# Side chains at the interface between an antibody Fv and ketosteroid isomerase

The surface of bacterial ketosteroid isomerase covered by this antibody Fv centres on a helix rich in charged and polar residues. Beside it, strands and a loop present aromatic and aliphatic side chains, with acidic residues around the edge. The structures and binding effects described here are plausible, but all are computed rather than measured.

Target sequence: MKENNKIILQKANEAISKGNYEEFLQYCTNDTKWIFVGDQILNGKEAVRKWMSNEYIQPPQNEVKNLIAENDYLTAIGQIAVMNENKESIKYSYCDVWRFRDGKMAELTAFVIEYKDLKDRK

Starting design: VH: EVQLVQSGAEVKKPGESLKISCKGSGYTFTDYLIGWVRQMPGKGLEWMGDILLKYDVIYYSEKFKVQVTISADKSISTAYLQWSSLKASDTAMYYCARDMGDGRIIFEYWGQGTLVTVSS VL: DIVMTQTPLSLSVTPGQPASISCRSSQSVESVYGRNRLHWYLQKPGQSPQLLIYEASNRYEGVPDRFSGSGSGTDFTLKISRVEAEDVGVYYCMQSKQDPITFGQGTKVEIK

Binder residues always carry their chain, VH or VL, and residues without a chain label belong to the target. Numbering runs sequentially along each chain and follows no antibody scheme. Each mutant is made from, and compared with, the working design, meaning the best design so far.

## CDR-L1 at E55 and the aromatic patch

VH L33P + VL S31D is predicted to bind far worse than the starting design. Beforehand, VH L33 in CDR-H1 only grazes K50, while VL S31 hydrogen-bonds to E55. The mutant cannot be placed reliably on the target. Aspartate may repel E55 and proline may distort CDR-H1, but their effects cannot be separated here.

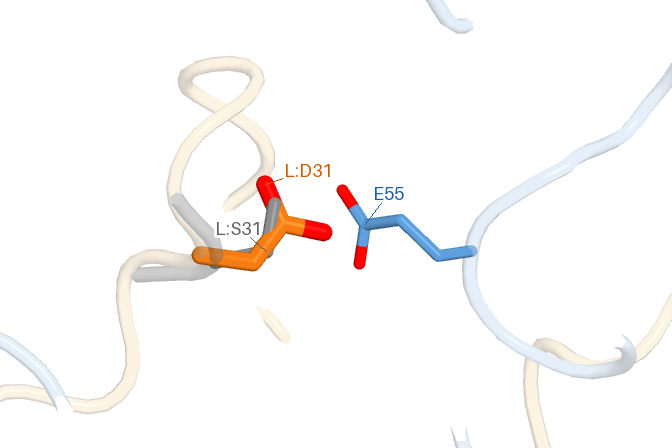
VL S31D beside target E55, with the mutant laid onto the earlier design's pose, the old side chain in gray, the new one in orange and the target in blue. Throughout, dashed lines are the polar contacts of just the one model drawn; the discussion ignores those that don't recur across predictions.

VL Y33F is predicted to be harmless. The tyrosine lies against W51, E55, Y56, V82 and Y92, and its backbone hydrogen-bonds to Y92. Phenylalanine retains all of this, suggesting that the hydroxyl adds little. With nothing gained, the working design keeps tyrosine.

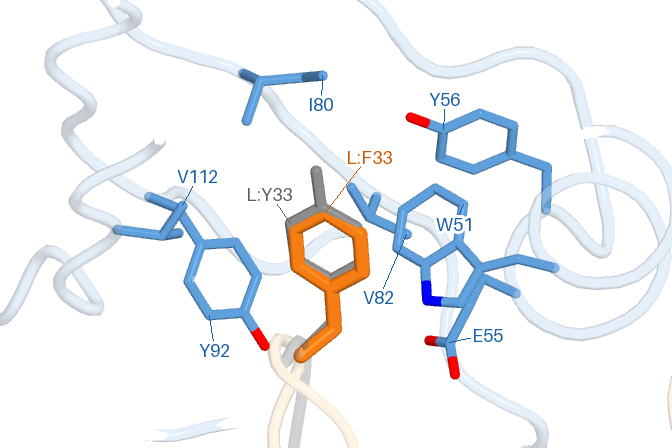
VL Y33F among target W51, E55, Y56, I80, V82, Y92 and V112.

With VL Y33H, predicted binding is again about the same. Histidine touches the same residues, keeps the bond to Y92 and adds hydrogen bonds to E55 from its side chain and backbone. These may only compensate for a smaller, more polar ring in greasy surroundings. Tyrosine stays.

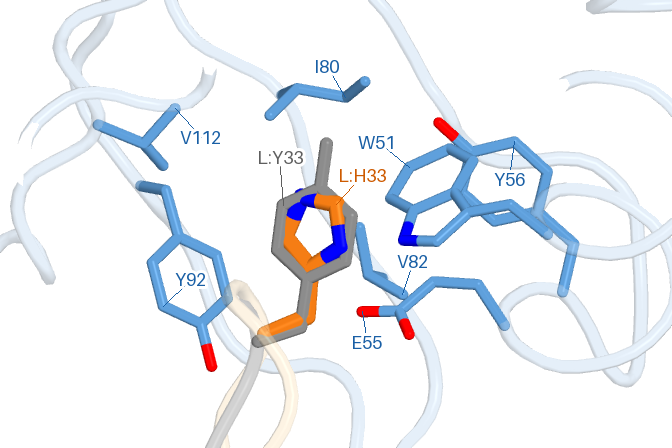
VL Y33H with target W51, E55, Y56, V82 and Y92 among the residues around it.

## CDR-H3 and CDR-L1 at the end of the helix

VH G103T is predicted to strengthen binding and enters the working design. The glycine, in CDR-H3, makes a backbone-to-backbone hydrogen bond with N54. Threonine preserves it, rests against S53 and hydrogen-bonds to the S53 backbone. Elsewhere, VL Y33 reaches V112, while VL R35 loses its packing against E55 and its bond to the M83 backbone. The added hold on S53 may explain the gain in this version of the loop, though the changes spread beyond it.

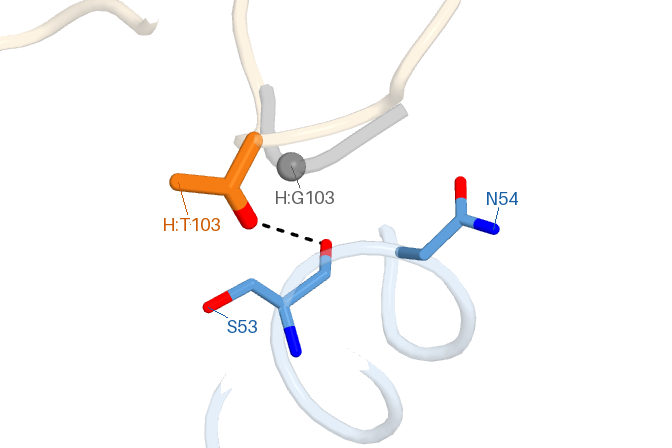
VH G103T next to target S53 and N54.

The VL R37H mutant is a better predicted binder and is carried forward too. Arginine at this CDR-L1 position lies against N54, hydrogen-bonds to its backbone and forms a salt bridge with E55. Histidine still contacts N54 and makes a hydrogen bond to E55. Meanwhile, VL R35 takes over bonding to the N54 backbone, and VL V32 gains contact with D39. A compact ring may fit here more comfortably than a long, flexible chain, enough to outweigh the lost salt bridge.

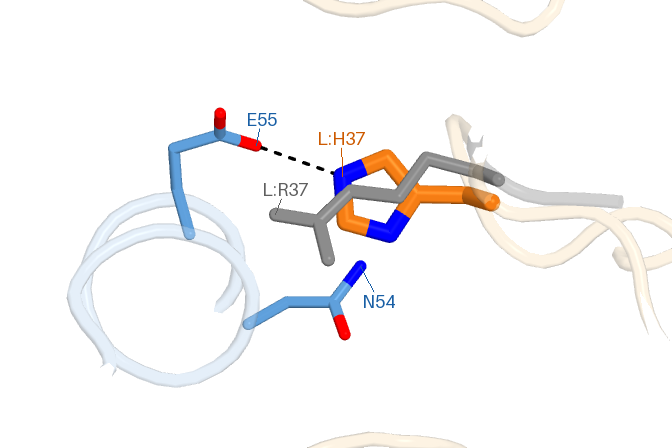
VL R37H next to target N54 and E55.

## The VH loops around E22, R49 and K50

VH Y55H leaves predicted binding essentially unchanged and is not adopted. Both rings sit against E22 and R49 from CDR-H2, and histidine adds a hydrogen bond to E22. Such a bond often brings little net benefit, because both partners must give up bonds to water to form it.

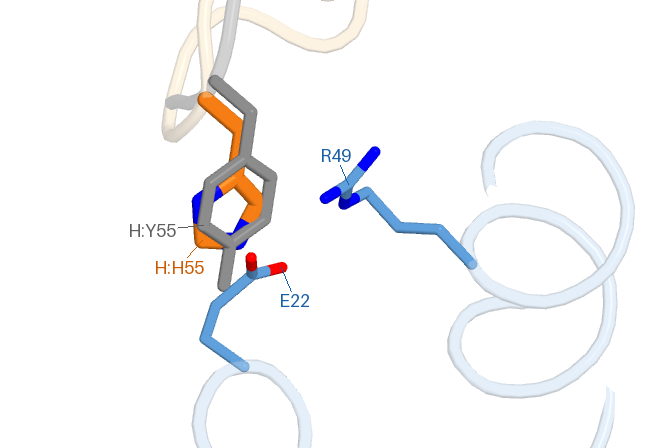
VH Y55H alongside target E22 and R49.

Together, VH Y55W + VH I105D are predicted to weaken binding. Tryptophan keeps contact with E22 but not R49, which also loses VH L52. In CDR-H3, the isoleucine lies against K50 and N54 and bonds to N54 through its backbone, and aspartate trades all this for a salt bridge with K50. Contacts also shift at VH T103, VH R104 and VL R35. Lost packing along the helix is a plausible cause, but either substitution could be responsible, and neither is kept.

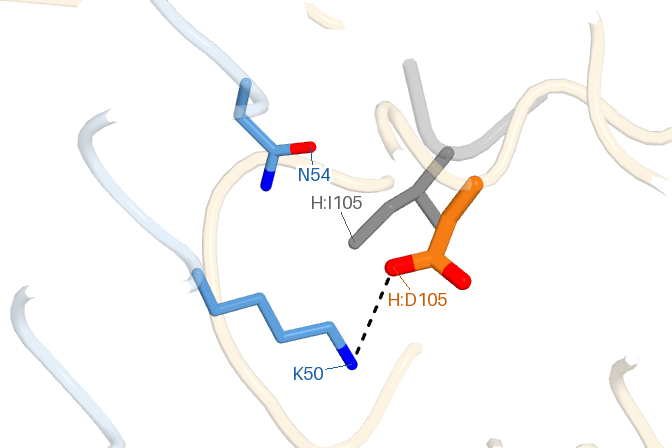
VH I105D with target K50 and N54.

## The VL loops from K50 to Y92

VL S31R + VL Y33S gives a far poorer predicted binder, with no dependable model of the complex. The pair replaces the small hydrogen-bond partner of E55 and removes the ring that lies among W51, Y56, V82, Y92 and V112. Arginine might be too bulky despite its complementary charge, and serine would probably leave the patch uncovered. The mutant does not show which matters more.

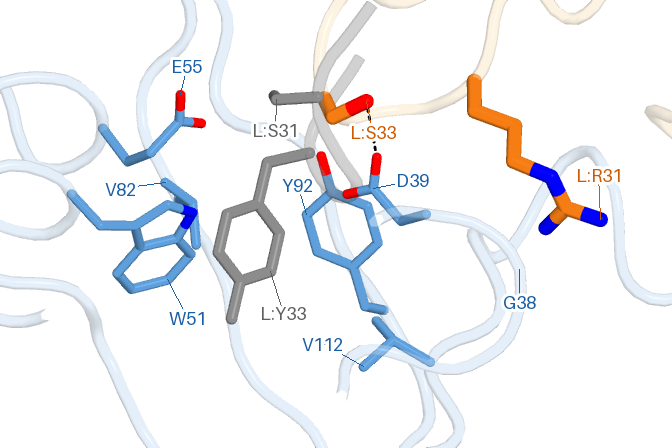
VL S31R + VL Y33S amid target G38, D39, W51, E55, V82, Y92 and V112.

On its own, VL Y33P is predicted to be very harmful. No trustworthy pose emerges, so the explanation rests on chemistry. Proline lacks the broad, flat face that tyrosine lays on the patch. It also constrains the backbone and has no amide hydrogen, which could disrupt the backbone bond to Y92.

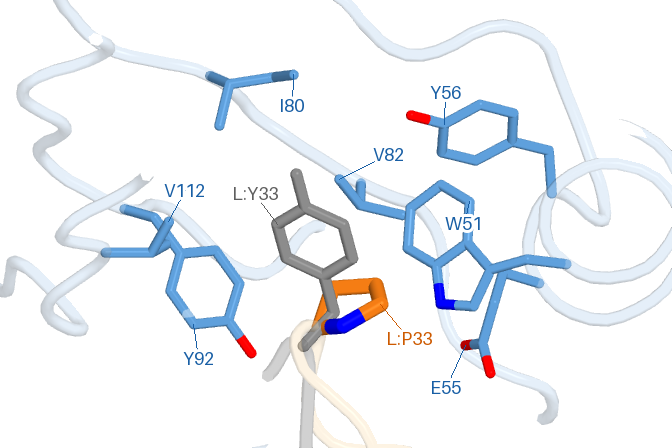
VL Y33P with target W51, E55, Y56, I80, V82, Y92 and V112.

The VL R35L + VL D99Q mutant is predicted to bind much worse. In the working design, VL R35 hydrogen-bonds to the backbones of N54 and E55 and leans on E55 and I57, while VL D99 in CDR-L3 forms a salt bridge with K50. A leucine side chain cannot make those hydrogen bonds, and glutamine has no charge. Either loss could matter, and the mutant's placement is too uncertain to say more.

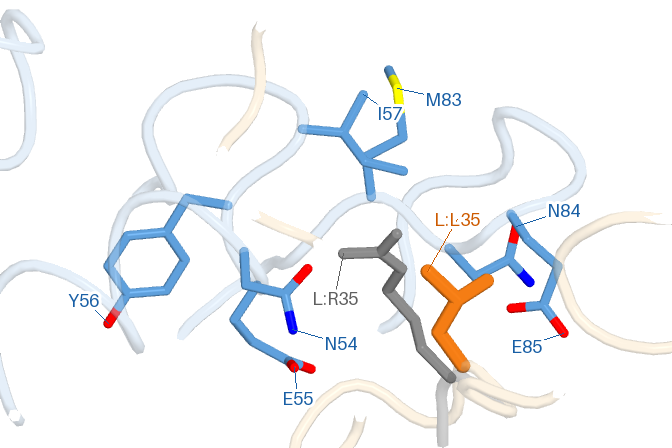
VL R35L, laid onto the earlier design's pose, near target N54, E55, Y56, I57, M83, N84 and E85.

VL H37N is predicted to weaken binding greatly. Histidine packs against N54 and hydrogen-bonds to E55, whereas asparagine only hydrogen-bonds to N54. In addition, VL V32 loses D39 and VL Y33 loses Y56. Arginine and histidine both engage N54 and E55 together, so asparagine may be too small to span them and support the rest of CDR-L1. Histidine stays.

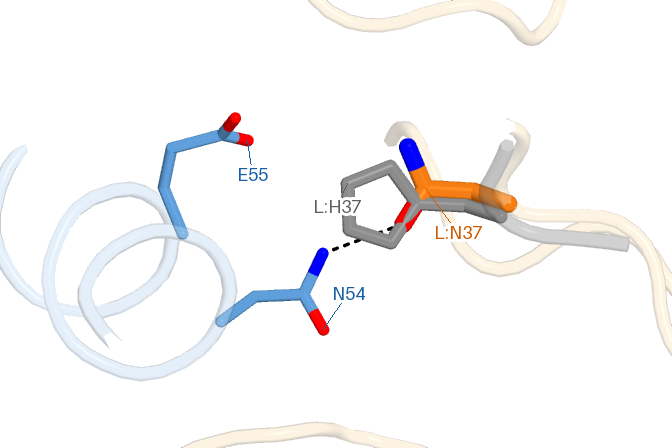
VL H37N beside target N54 and E55.

VL Y33M makes a much poorer predicted binder. Methionine retains V82 and Y92, including the backbone hydrogen bond, but loses W51, E55, Y56 and V112. Hydrophobic character alone therefore seems insufficient, as a thin, flexible chain covers only part of the surface that a flat ring spans.

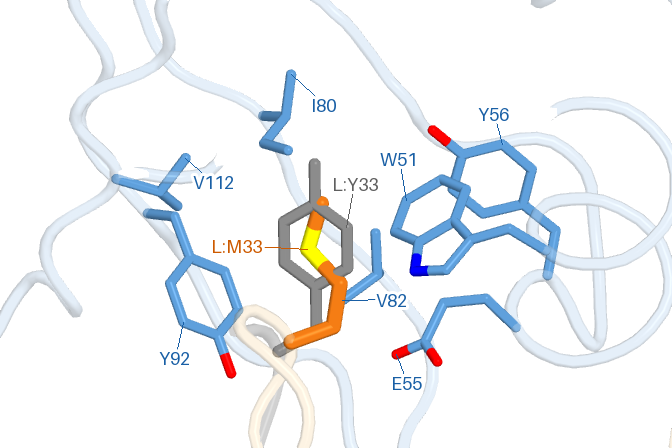
VL Y33M shown with target W51, E55, Y56, I80, V82, Y92 and V112.

Tried again, now alongside VH T103 and VL H37, VL Y33F is predicted to be harmless. Phenylalanine reproduces every tyrosine contact, including V112. Elsewhere, VL E55 in CDR-L2 loses contact with target E85 at no evident cost. The ring again appears to be what counts, and the working design is unchanged.

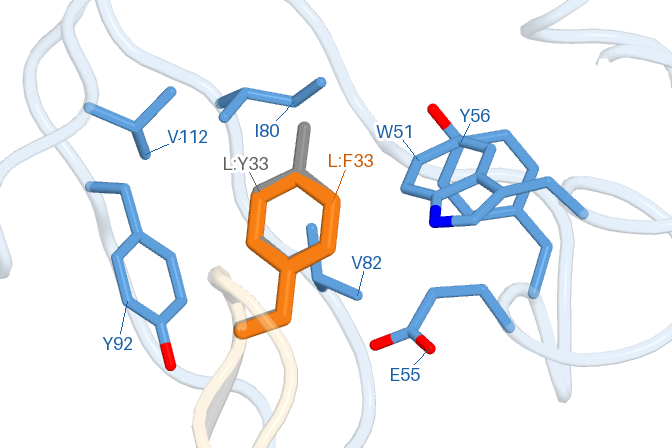
VL Y33F surrounded by target W51, E55, Y56, I80, V82, Y92 and V112.

## CDR-H3 along S53, N54 and I57

VH D102G + VH T103G is predicted to bind better and becomes the working design. VH position 102 only brushes S53, as either aspartate or glycine. Returning VH position 103 to glycine gives up the packing against S53, while VH R104 gains contact with I57.

These contacts do not readily explain the improvement. Adjacent glycines may let the loop settle differently, or removing a negative charge may help near an acidic surface. Since threonine was favored earlier, VH D102G is a tempting explanation, but it is not tested alone.

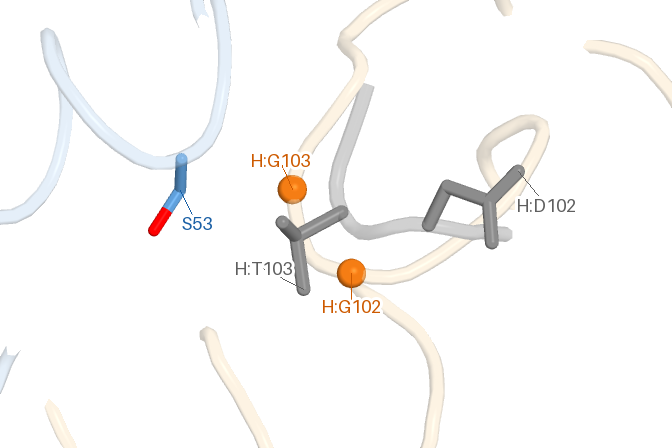
VH D102G + VH T103G near target S53.

The pair VH R104N + VL S31K is predicted to be very harmful. Asparagine loses the arginine's contact with I57 and only skims S53 and N54. Lysine replaces the serine's hydrogen bond to E55 with packing and a salt bridge, yet VH I105 no longer packs against N54 and VL Y33 loses Y56. An attractive charge pair can thus come with a poorer fit nearby, although this mutant alone cannot assign the cause.

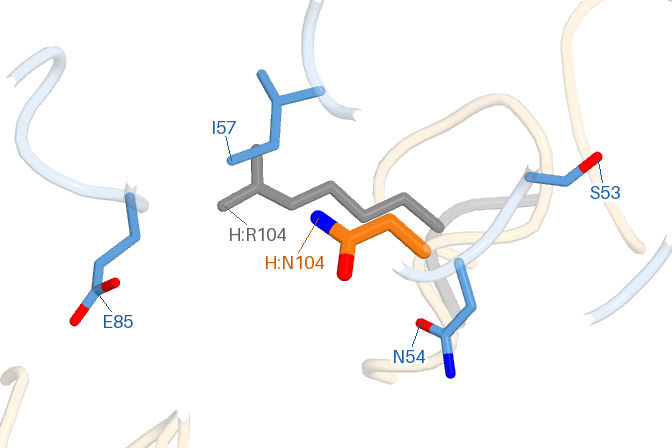
VH R104N with target S53, N54, I57 and E85.

With VH I105F, the design is predicted to bind worse. Phenylalanine still lies against K50 and N54, but the backbone hydrogen bond to N54 disappears. VH R104 also loses I57, while the VH G103 backbone gains a bond to S53. The larger side chain may shift the loop out of its preferred position, and isoleucine is retained.

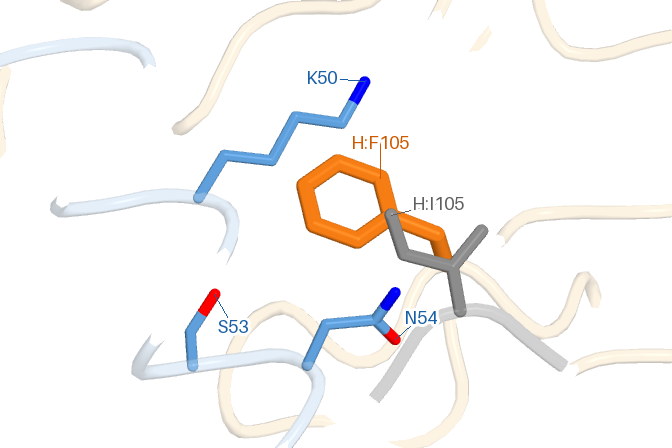
VH I105F beside target K50, S53 and N54.

VH R104N alone is predicted to be harmless, though it brings no gain and is not adopted. Contact with I57 again gives way to a glancing approach to S53 and N54. VH G103 gains a backbone-to-backbone bond with N54, and VL R35 stops packing against E55. The arginine thus appears dispensable, which points to VL S31K, alone or in combination, as the source of the earlier pair's large loss. Lysine probably needs more room than the serine's site offers.

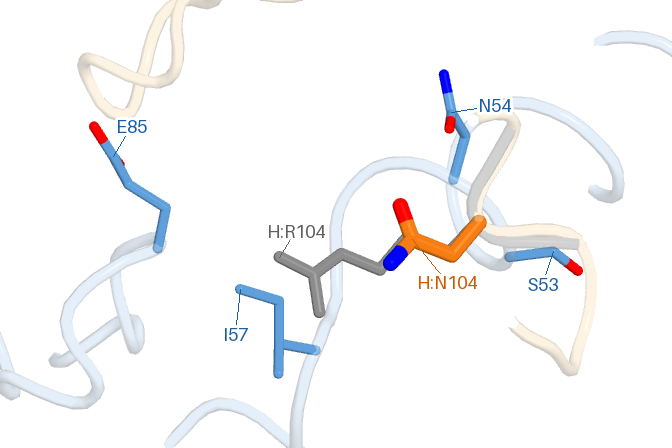
VH R104N shown near target S53, N54, I57 and E85.

## The interface as a whole

The best design overall is the starting design with VH D102G + VL R37H, since VH position 103 has returned to glycine. It is predicted to bind far better than the start, and its interface is modelled with confidence.

Final design: VH: EVQLVQSGAEVKKPGESLKISCKGSGYTFTDYLIGWVRQMPGKGLEWMGDILLKYDVIYYSEKFKVQVTISADKSISTAYLQWSSLKASDTAMYYCARDMGGGRIIFEYWGQGTLVTVSS VL: DIVMTQTPLSLSVTPGQPASISCRSSQSVESVYGRNHLHWYLQKPGQSPQLLIYEASNRYEGVPDRFSGSGSGTDFTLKISRVEAEDVGVYYCMQSKQDPITFGQGTKVEIK

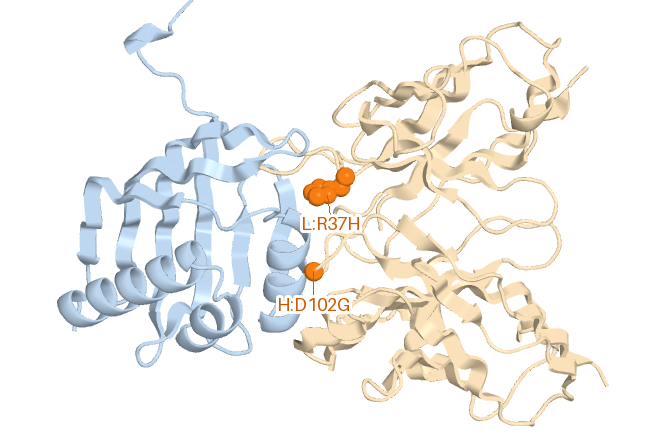
The whole final complex, with the target in pale blue, the binder in pale orange and the side chains that differ from the start as orange spheres.

The predictions favor a binder whose CDR-L1 fits closely around N54, E55 and the neighbouring aromatic patch. VL position 33 needs a flat ring, with tyrosine, phenylalanine and histidine serving about equally. At VL position 37, histidine engages both N54 and E55 and is preferred to arginine and, by a wide margin, to asparagine. VL position 31 is best left as a small, neutral serine: every mutant with a charge there fares far worse, though each carries a second substitution.

In CDR-H3, the predictions favor glycines together at VH positions 102 and 103, and isoleucine at VH position 105 with its backbone bonded to N54. VL R35, which bonds to the target backbone, and VL D99, which joins the untested VH D50 in pairing with K50, are worth preserving, although they are only changed together. There is more freedom at VH position 55, which accepts histidine, and VH position 104, which accepts asparagine.

The changes to avoid are losing the aromatic ring at VL position 33, putting a bulky ring at VH position 105, and giving up close packing to gain a salt bridge. On this surface, an added polar contact does not by itself improve predicted binding.